The target was the transcription factor Pcc1 from Archaeoglobales.

Target sequence: MLFCDGEVRIKHNFAEIISRALKPDDTQWNETTFEGDEIILRVKTPKIGSMMNAFDDYFLNLKAAFSVLKSLER

Starting antibody Fv: VH: QVQLVQSGGEVKKPGASVKVSCKASGYTFTDSFISWVRQAPGQGLEWMGWIDPEHDFINYEQKFQGRVTMTTDTSTGTAYMELRSLTSDDTAVYYCARSNLLYEDGRLLLGMDVWGQGTTVTVSS VL: DIQLTQSPDSLAVSLGERATINCKSSQSLSSSDNDADPLAWYQQKPGQPPKLLIYWASTRASGVPDRFSGSGSGTDFTLTISSLQAEDVAVYYCQQASLFFSTFGGGTKVDIK

Co-folded model of the target and the binder:
């Protein structure tokens, strides 16, 4: 097997807005979607270690996106 | 003195729900995640998921999705874990733990550095 | 899915002697892009919650005595207690402590001989 497929679900009340804010950053290996209050990240990587890196990087982006959205509340 | 104090033990019947509380003190509650871990009698540790009270992100272990709800009340510094549709397989000690999100060399780690005393949940008919 | 297998299941060690506990991951936790493996070790004494000992495979948590050390990378990790003390009687767990898909090893019981 050359690739691992992974899916992580993260609950958040603003799942749709955050997912849409990150969608332009998707790559051929990363996909961001949502279902209700769940942000869904899917990644495809050659190894588990790379999958961990991809999910870690994605989560940092989620935190950054939420911080931007929070600053817009005024 | 960082401290997590959990609610008392409970006896439940199959099909019921349980909600365990975890009161944090001695640190800024929103600076750390809260993780939940359980331990069945005579068994090892089983990770259940975490909640980030600062950013309101929640992640559940797949086994528990649909049956678990993790919440926090930042005004009281309290985390909650509710597990629904209980069976005898859910008999365990349930722990909350303060989890620090650590970054090194491009990776994240959740270190569970302070643990609550545990809450025994017994599910029997 | 990553499984952690600890060995031995139990061991008895004379006071003051070295105890060695192994943890093997079913898949490598390493990546070619980084050297930090998200592997932690916990101590659980009877009737008590677990206590964090080691994270990042080899970094000692605050307040943990120098006799505890962690080593290894990739698939093979070791917790060493250099001079076993009476208060070290406990069950020890390794954990794959990444943000997602975290798992624990089955535990290793350490007793005084």
């Amino acid at each position: 097997m050359l690739f691992c497929d992974g899916e992580v679900r993260i609950k958040h009340n603003f799942a749709e807005i955050i997912s849409r804010a990150l969608k332009p950053d998707d790559t051929q290996w990363n996909e961001t979607t949502f279902e209700g209050d769940e942000i869904i990240l899917r990644v495809k990587t050659p190894k588990i270690g790379s999958m961990m890196n991809a999910f870690d990087d994605y989560f940092l982006n989620l935190k950054a996106a939420f911080s931007v959205l929070k600053s817009l509340e005024r | 003195q960082v401290q997590l104090v959990q609610s008392g033990g409970e006896v439940k019947k199959p099909g019921a729900s349980v909600k365990v509380s975890c009161k944090a003190s001695g640190y800024t509650f929103t600076d750390s995640f809260i993780s939940w871990v359980r331990q069945a009698p005579g068994q090892g540790l089983e990770w259940m998921g975490w909640i980030d009270p600062e950013h309101d992100f929640i992640n559940y272990e797949q086994k528990f999705q649909g049956r678990v709800t993790m919440t926090t009340d930042t005004s009281t510094g309290t985390a909650y874990m509710e597990l629904r549709s209980l069976t005898s397989d859910d008999t365990a000690v349930y722990y909350c733990a303060r989890s620090n999100l650590l970054y090194e060399d491009g990776r994240l780690l959740l270190g569970m550095d302070v643990w609550g005393q545990g809450t025994t949940v017994t599910v029997s008919s | 899915d990553i499984q952690l297998t600890q060995s031995p299941d139990s061991l008895a060690v004379s006071l003051g002697e070295r105890a060695t506990i192994n943890c093997k991951s079913s898949q490598s936790l390493s990546s070619s892009d980084n050297d930090a493996d998200p592997l932690a070790w916990y101590q659980q004494k009877p009737g008590q919650p677990p206590k964090l000992l080691i994270y990042w495979a080899s970094t000692r948590a605050s307040g943990v005595p120098d006799r505890f050390s962690g080593s290894g990378s990739g698939t093979d990790f070791t917790l060493t207690i250099s001079s076993l003390q009476a208060e070290d009687v406990a069950v020890y767990y390794c954990q794959q402590a990444s943000l997602f898909f975290s798992t624990f090893g089955g535990g290793t019981k350490v007793d005084i001989k």

All structures and effects on binding here were a model's predictions, and none was measured.

The first mutant had valine in place of H:Phe57 and glutamine in place of H:Arg107, and it underperformed badly in silico. (H: and L: mark the antibody's heavy and light chains, each numbered sequentially; unprefixed residues are the target's.) H:Phe57, in CDR-H2, had nestled among Ile10, His12, Ile18, Ile39, Phe59, Leu62, Lys63 and Phe66, while H:Arg107, in CDR-H3, had hydrogen-bonded to Asn53 and the Gly49 backbone. The mutant could not be placed reliably on the target. Valine was probably too small for that largely hydrophobic pocket, though the mutations were not separated.

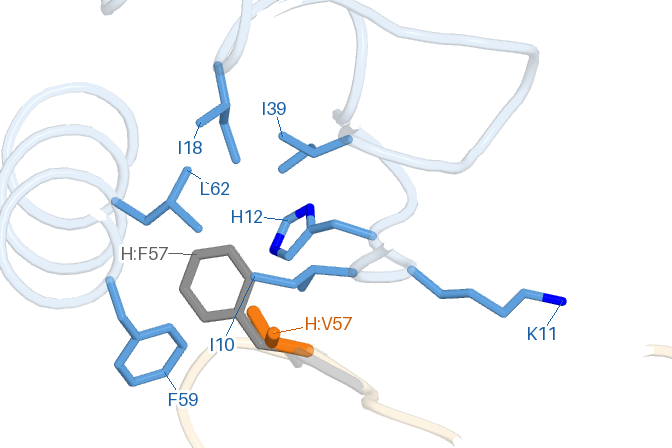
Valine in place of H:Phe57 near Ile10, Phe59 and Leu62, overlaid on the earlier pose, with the old side chain gray, the new one orange and target residues blue. These views use one predicted model apiece and draw its polar contacts as dashes; the discussion ignores those that don't recur across predictions.

Tyrosines in place of H:Gly106 and H:Leu108, with serine in place of L:Asp33, were predicted to be very harmful. In CDR-H3, H:Gly106 had grazed Asn53, and H:Leu108 had rested on Asp56 and Leu60, its backbone bonded to Asp56. L:Asp33, in CDR-L1, had no consistent partner. The added rings may have crowded the target helix, but no dependable pose emerged to confirm this.

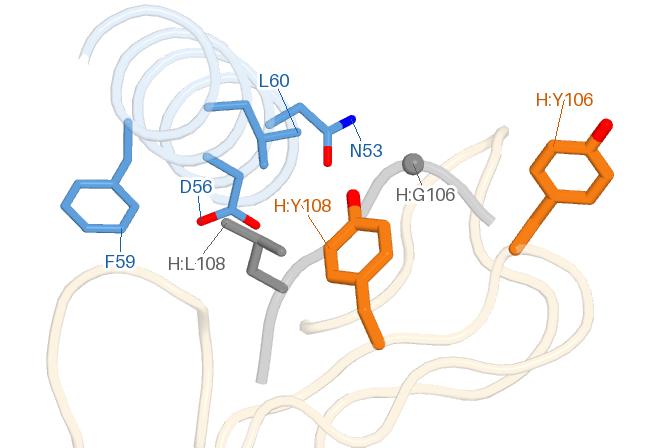
Tyrosines in place of H:Gly106 and H:Leu108 near Asn53, Asp56 and Leu60, overlaid on the earlier pose.

Arginine in place of H:Phe57, on its own, underperformed by a wide margin in silico. The binding mode became uncertain, plausibly because a charged, flexible side chain was a poor substitute for a ring enclosed by Ile10, Phe59 and Leu62.

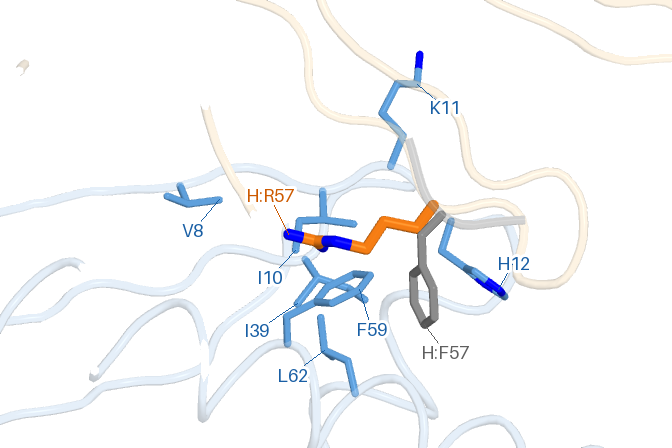
Arginine in place of H:Phe57 near Ile10, Phe59 and Leu62, overlaid on the earlier pose.

Aspartate in place of H:Asn59 was predicted to be very harmful. This CDR-H2 asparagine had hydrogen-bonded to the backbone of Arg9, on a target strand, and the mutant had no convincing pose. Aspartate is similar in shape but cannot donate a side-chain hydrogen bond, which may have been what that backbone needed.

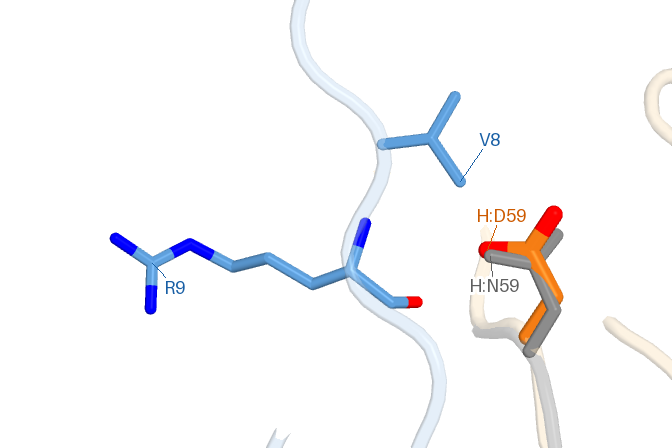
Aspartate in place of H:Asn59 near Val8 and Arg9, overlaid on the earlier pose.

Glutamate in place of H:Arg107 plus histidine in place of H:Leu108 was predicted to be harmless, though no improvement. The glutamate lost the bonds to Gly49 and Asn53, and the histidine left Asp56 and Leu60, only brushing Asn53. New contacts may have compensated: H:Glu54 formed a salt bridge with Lys63, H:His55 met Ser67, and the L:Leu99 backbone bonded to Asp56. The starting design remained the running best.

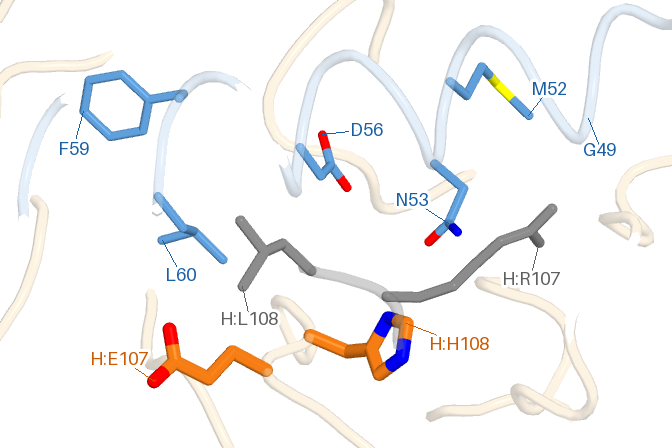
Glutamate in place of H:Arg107 and histidine in place of H:Leu108 near Gly49, Asn53, Asp56 and Leu60.

With tyrosine in place of H:Asp56 and isoleucine in place of H:Leu101, the next mutant drew level in silico and was not kept. The tyrosine, in CDR-H2, only skimmed Lys11 and His12, as the aspartate had. In CDR-H3, the isoleucine made lighter contact with Phe59 than the leucine, and H:Tyr103 came off Leu60. L:Phe101 gained Met51, perhaps offsetting those losses.

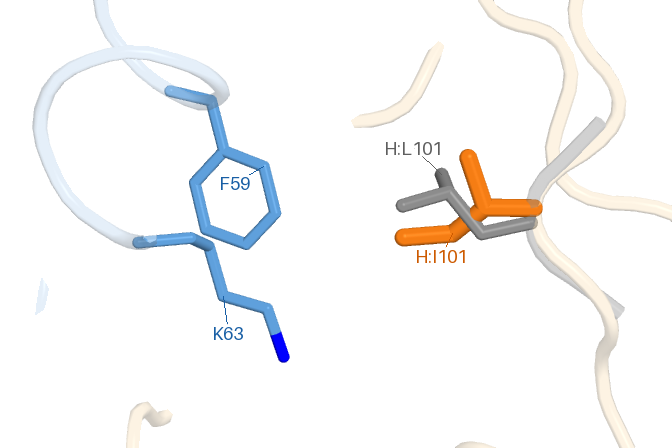
Isoleucine in place of H:Leu101 near Phe59 and Lys63.

Leucine in place of H:Phe57, aspartate in place of H:Asn59 and isoleucine in place of L:Phe101 together underperformed severely in silico. L:Phe101, in CDR-L3, had covered Val8 and Phe55, so the mutant altered this patch, the pocket and the Arg9 bond at once. Its pose was unreliable. Since the aspartate had been damaging alone, little could be learned about the other mutations.

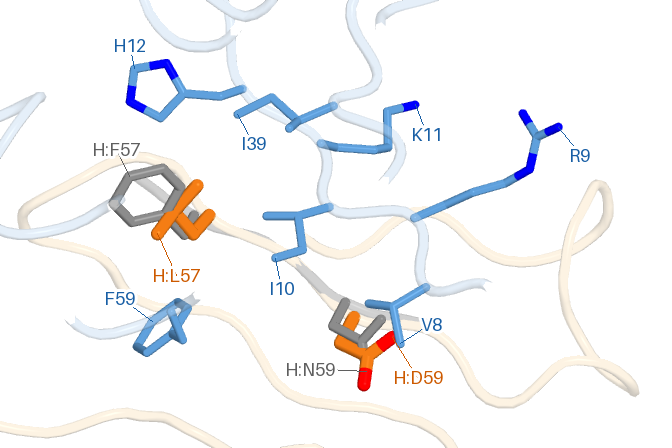
Leucine in place of H:Phe57 and aspartate in place of H:Asn59 near Arg9, Ile10 and Phe59, overlaid on the earlier pose.

Threonine in place of H:Ile58 was predicted to be strongly harmful. The backbone-to-backbone hydrogen bond between this CDR-H2 residue and Lys11 survived, but the packing against Lys11 disappeared. Isoleucine may have suited the lysine's hydrocarbon stem better than a smaller, polar side chain, although that loss hardly explained so large a drop.

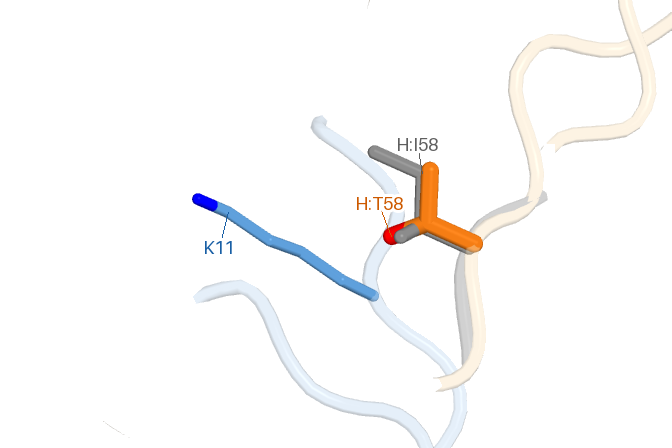
Threonine in place of H:Ile58 beside Lys11.

Tyrosines in place of L:Asn34, L:Ser98 and L:Phe101 greatly underperformed in silico. L:Asn34 in CDR-L1 had just reached Asn53, and L:Ser98 in CDR-L3 had just reached Met52. The model found no trustworthy arrangement for the mutant. Extra bulk at those sites, or a hydroxyl against the nonpolar Val8 and Phe55, could have been responsible.

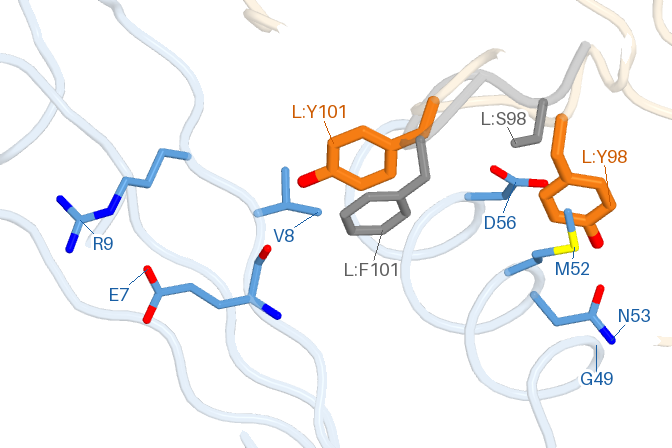
Tyrosines in place of L:Ser98 and L:Phe101 near Val8, Met52 and Asp56, overlaid on the earlier pose.

Threonine in place of H:Asp56, tryptophan in place of H:Ile58 and tyrosine in place of L:Gln27 were predicted to be harmful as a set. The threonine stayed peripheral, near Lys11, His12 and Asn13. The tryptophan kept the Lys11 contacts and added His12, the CDR-L1 tyrosine lay on Ile48 as the glutamine had, and H:His55 gained Lys63. These contacts did not account for the decline.

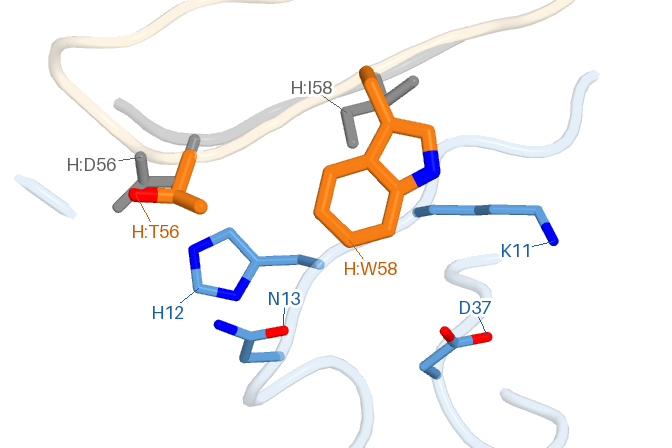
Threonine in place of H:Asp56 and tryptophan in place of H:Ile58 near Lys11, His12 and Asn13.

A mutant with tyrosine in place of L:Leu99 and leucine in place of L:Phe100 was predicted to be very harmful. Both original CDR-L3 residues had pressed on Phe59, and L:Phe100 had also spanned Val8, Ile10 and Phe55. No pose was well supported afterward, suggesting that this hydrophobic surface was sensitive to side-chain shape.

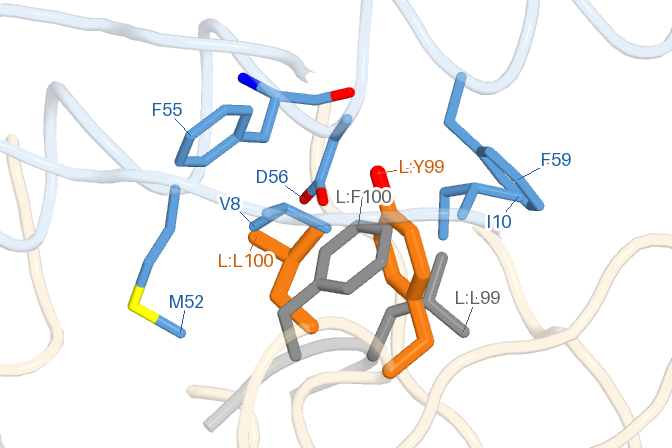
Tyrosine in place of L:Leu99 and leucine in place of L:Phe100 near Val8, Ile10, Phe55 and Phe59.

Arginine in place of H:Tyr103 and phenylalanine in place of H:Leu108 outperformed the starting design in silico. The arginine touched Leu60 more lightly than the tyrosine had. The phenylalanine kept the backbone bond and packing with Asp56 but no longer lay firmly on Leu60. With nothing gained, the contacts left the improvement unexplained, and neither mutation could be credited alone. Both entered the new running best.

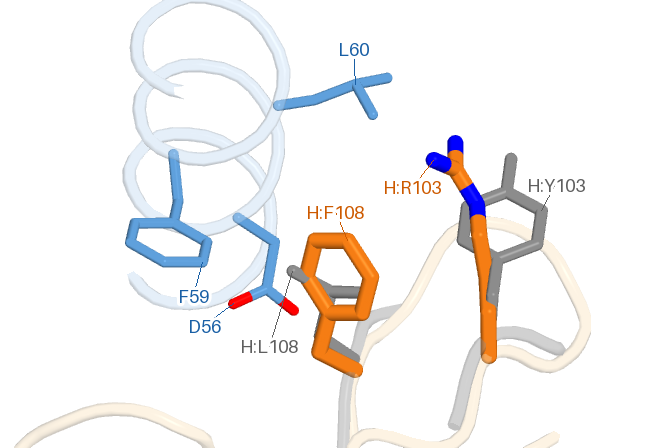
Arginine in place of H:Tyr103 and phenylalanine in place of H:Leu108 near Asp56, Phe59 and Leu60.

Histidine in place of H:Phe57 with valine in place of H:Ile58 fell far below that running best in silico, and its placement was uncertain. Histidine offered the pocket a smaller, more polar ring, while valine shortened the side chain that had lain against Lys11. Either could have weakened the predicted hold of CDR-H2.

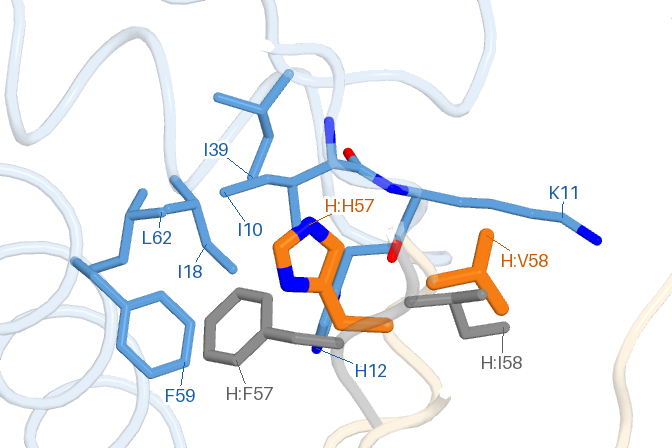
Histidine in place of H:Phe57 and valine in place of H:Ile58 near Ile10, Lys11 and Phe59, overlaid on the earlier pose.

Lysine in place of H:Ile58 and leucine in place of L:Phe100 were predicted to be highly harmful. The lysine lost the backbone bond and packing with Lys11, perhaps through charge repulsion. The leucine retained Val8 and Phe55 but fell short of Ile10 and Phe59. The bonds from H:Asn59 to Arg9 and H:Arg107 to Gly49 also went, and L:Phe101 traded Val8 for Met52, consistent with the antibody slipping off the strand.

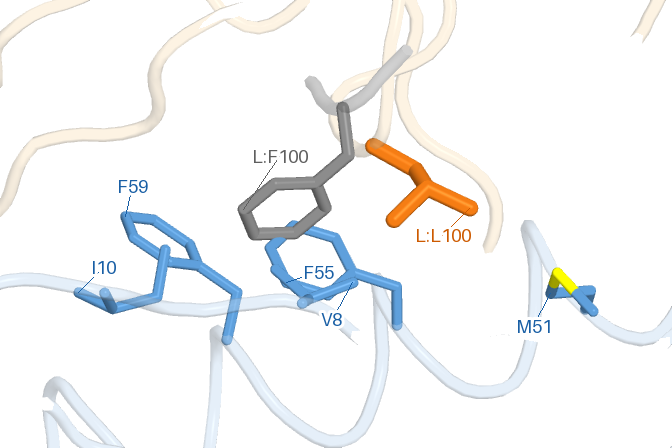
Leucine in place of L:Phe100 near Val8, Ile10, Phe55 and Phe59.

Phenylalanine in place of H:Leu101 and arginine in place of L:Ser28 underperformed in silico. The leucine had by then only brushed Phe59 and Lys63, and the larger ring merely brushed Phe59. The CDR-L1 arginine grazed Ile48 as well as Gly49, which the serine had already touched. H:Arg107 settled against Asn53 and L:Ile2 against Met52, but the bond from H:Arg107 to Gly49 was lost. The cause was unclear, since an earlier mutant had tolerated losing that bond.

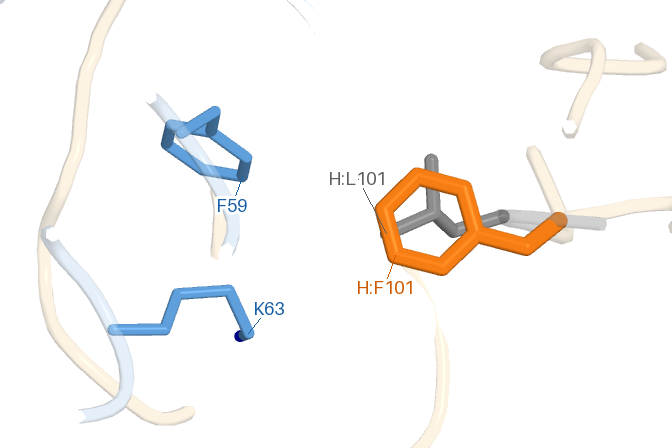
Phenylalanine in place of H:Leu101 near Phe59 and Lys63.

Leucine in place of H:Phe57 combined with serine in place of L:Phe100 was predicted to be very harmful. The leucine held Ile10, Phe59 and Phe66 but lost His12, Ile18, Leu62 and Lys63, and the serine kept only Phe55. H:Asn59 let go of Arg9, L:Phe101 moved from Val8 to Ile48 and Met52, and the H:Glu54 backbone bonded to Lys70. The smaller side chains apparently left the hydrophobic surface underfilled.

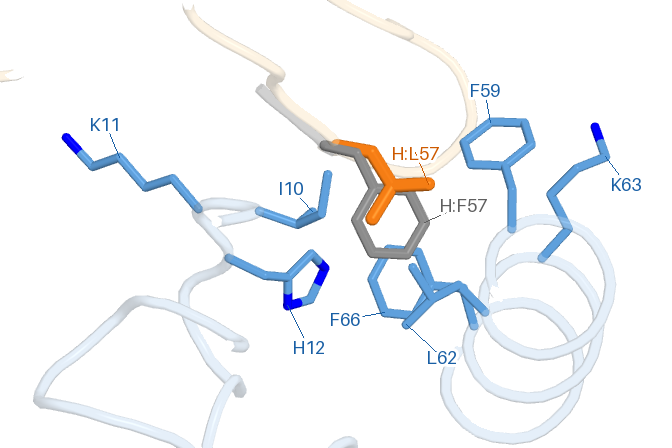
Leucine in place of H:Phe57 near Ile10, Phe59, Leu62 and Phe66.

Glycine in place of H:Asp56 was predicted to be helpful, and the mutant became the running best. Like the aspartate, the glycine made only glancing contact with Lys11 and His12. The benefit may have come from the backbone, since glycine could ease the turn between H:His55 and H:Phe57, both of which engaged the target.

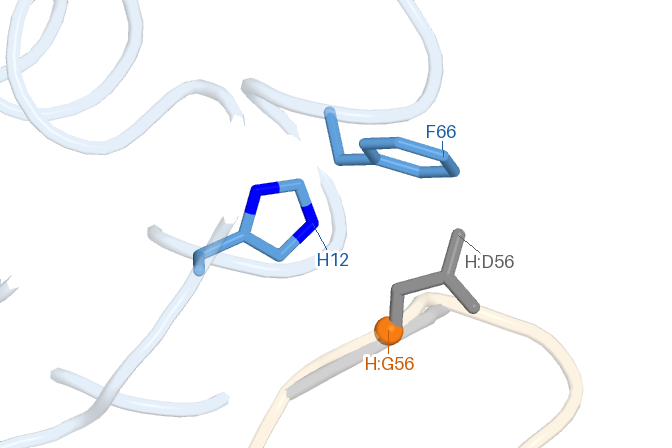
Glycine in place of H:Asp56 near His12 and Phe66.

Tryptophan in place of L:Leu29, glycine in place of L:Ser31 and asparagine in place of L:Asp37 outperformed the running best in silico and were all kept. Within CDR-L1, the tryptophan lay against Met52, where the leucine had only skimmed Gly49 and Met52. The glycine gave up the serine's packing on Gly49 and its bond to Asn53, but L:Asp35 bonded to Asn53 instead. Position L:37 had no lasting contact either way. A broad ring on methionine was a plausible gain, though it was not tested alone.

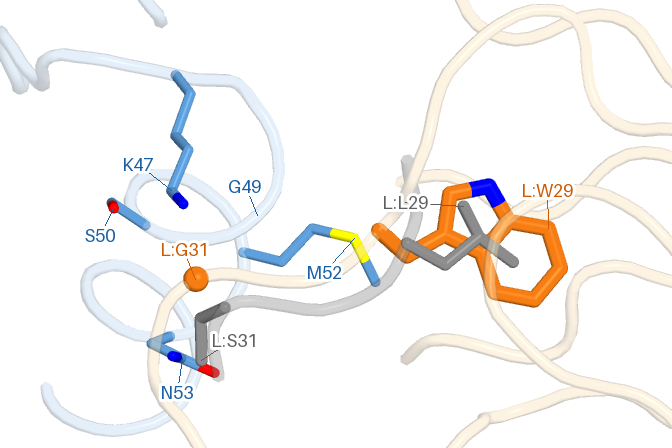
Tryptophan in place of L:Leu29 and glycine in place of L:Ser31 near Gly49, Met52 and Asn53.

That mutant was the best overall and far outperformed the starting design in silico. It carried H:Gly56, H:Arg103, H:Phe108, L:Trp29, L:Gly31 and L:Asn37. In its confidently modelled interface, H:Phe108 lay across Asp56, Phe59 and Leu60, and H:Arg103 rested on Leu60.

Final sequence: VH: QVQLVQSGGEVKKPGASVKVSCKASGYTFTDSFISWVRQAPGQGLEWMGWIDPEHGFINYEQKFQGRVTMTTDTSTGTAYMELRSLTSDDTAVYYCARSNLLREDGRFLLGMDVWGQGTTVTVSS VL: DIQLTQSPDSLAVSLGERATINCKSSQSWSGSDNDANPLAWYQQKPGQPPKLLIYWASTRASGVPDRFSGSGSGTDFTLTISSLQAEDVAVYYCQQASLFFSTFGGGTKVDIK

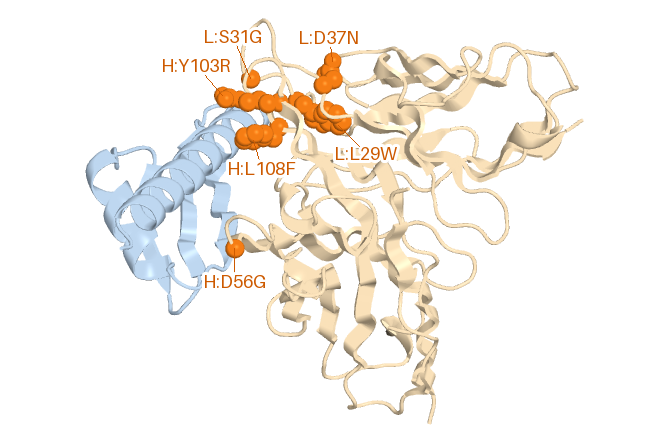
The final complex, with the target pale blue, the binder pale orange and side chains that differ from the start as orange spheres.

Overall, the predictions favored hydrophobic coverage of Phe59 and its surroundings. That meant phenylalanine at H:57 in the pocket lined by Ile10, Leu62 and Phe66, and phenylalanines at L:100 and L:101 over Val8 and Phe55, supported by L:Leu99. Along the target strand, they favored isoleucine at H:58 against Lys11 and a neutral amide at H:59 for the Arg9 backbone. The gains came around this core: glycine at H:56, phenylalanine at H:108 paired with arginine at H:103, and the CDR-L1 set that put tryptophan on Met52 and kept a hydrogen-bond partner for Asn53. The predictions argued against shrinking the core phenylalanines or making them polar, putting a negative charge at H:59 or threonine at H:58, and adding several bulky rings at once where the antibody already lay close to the target.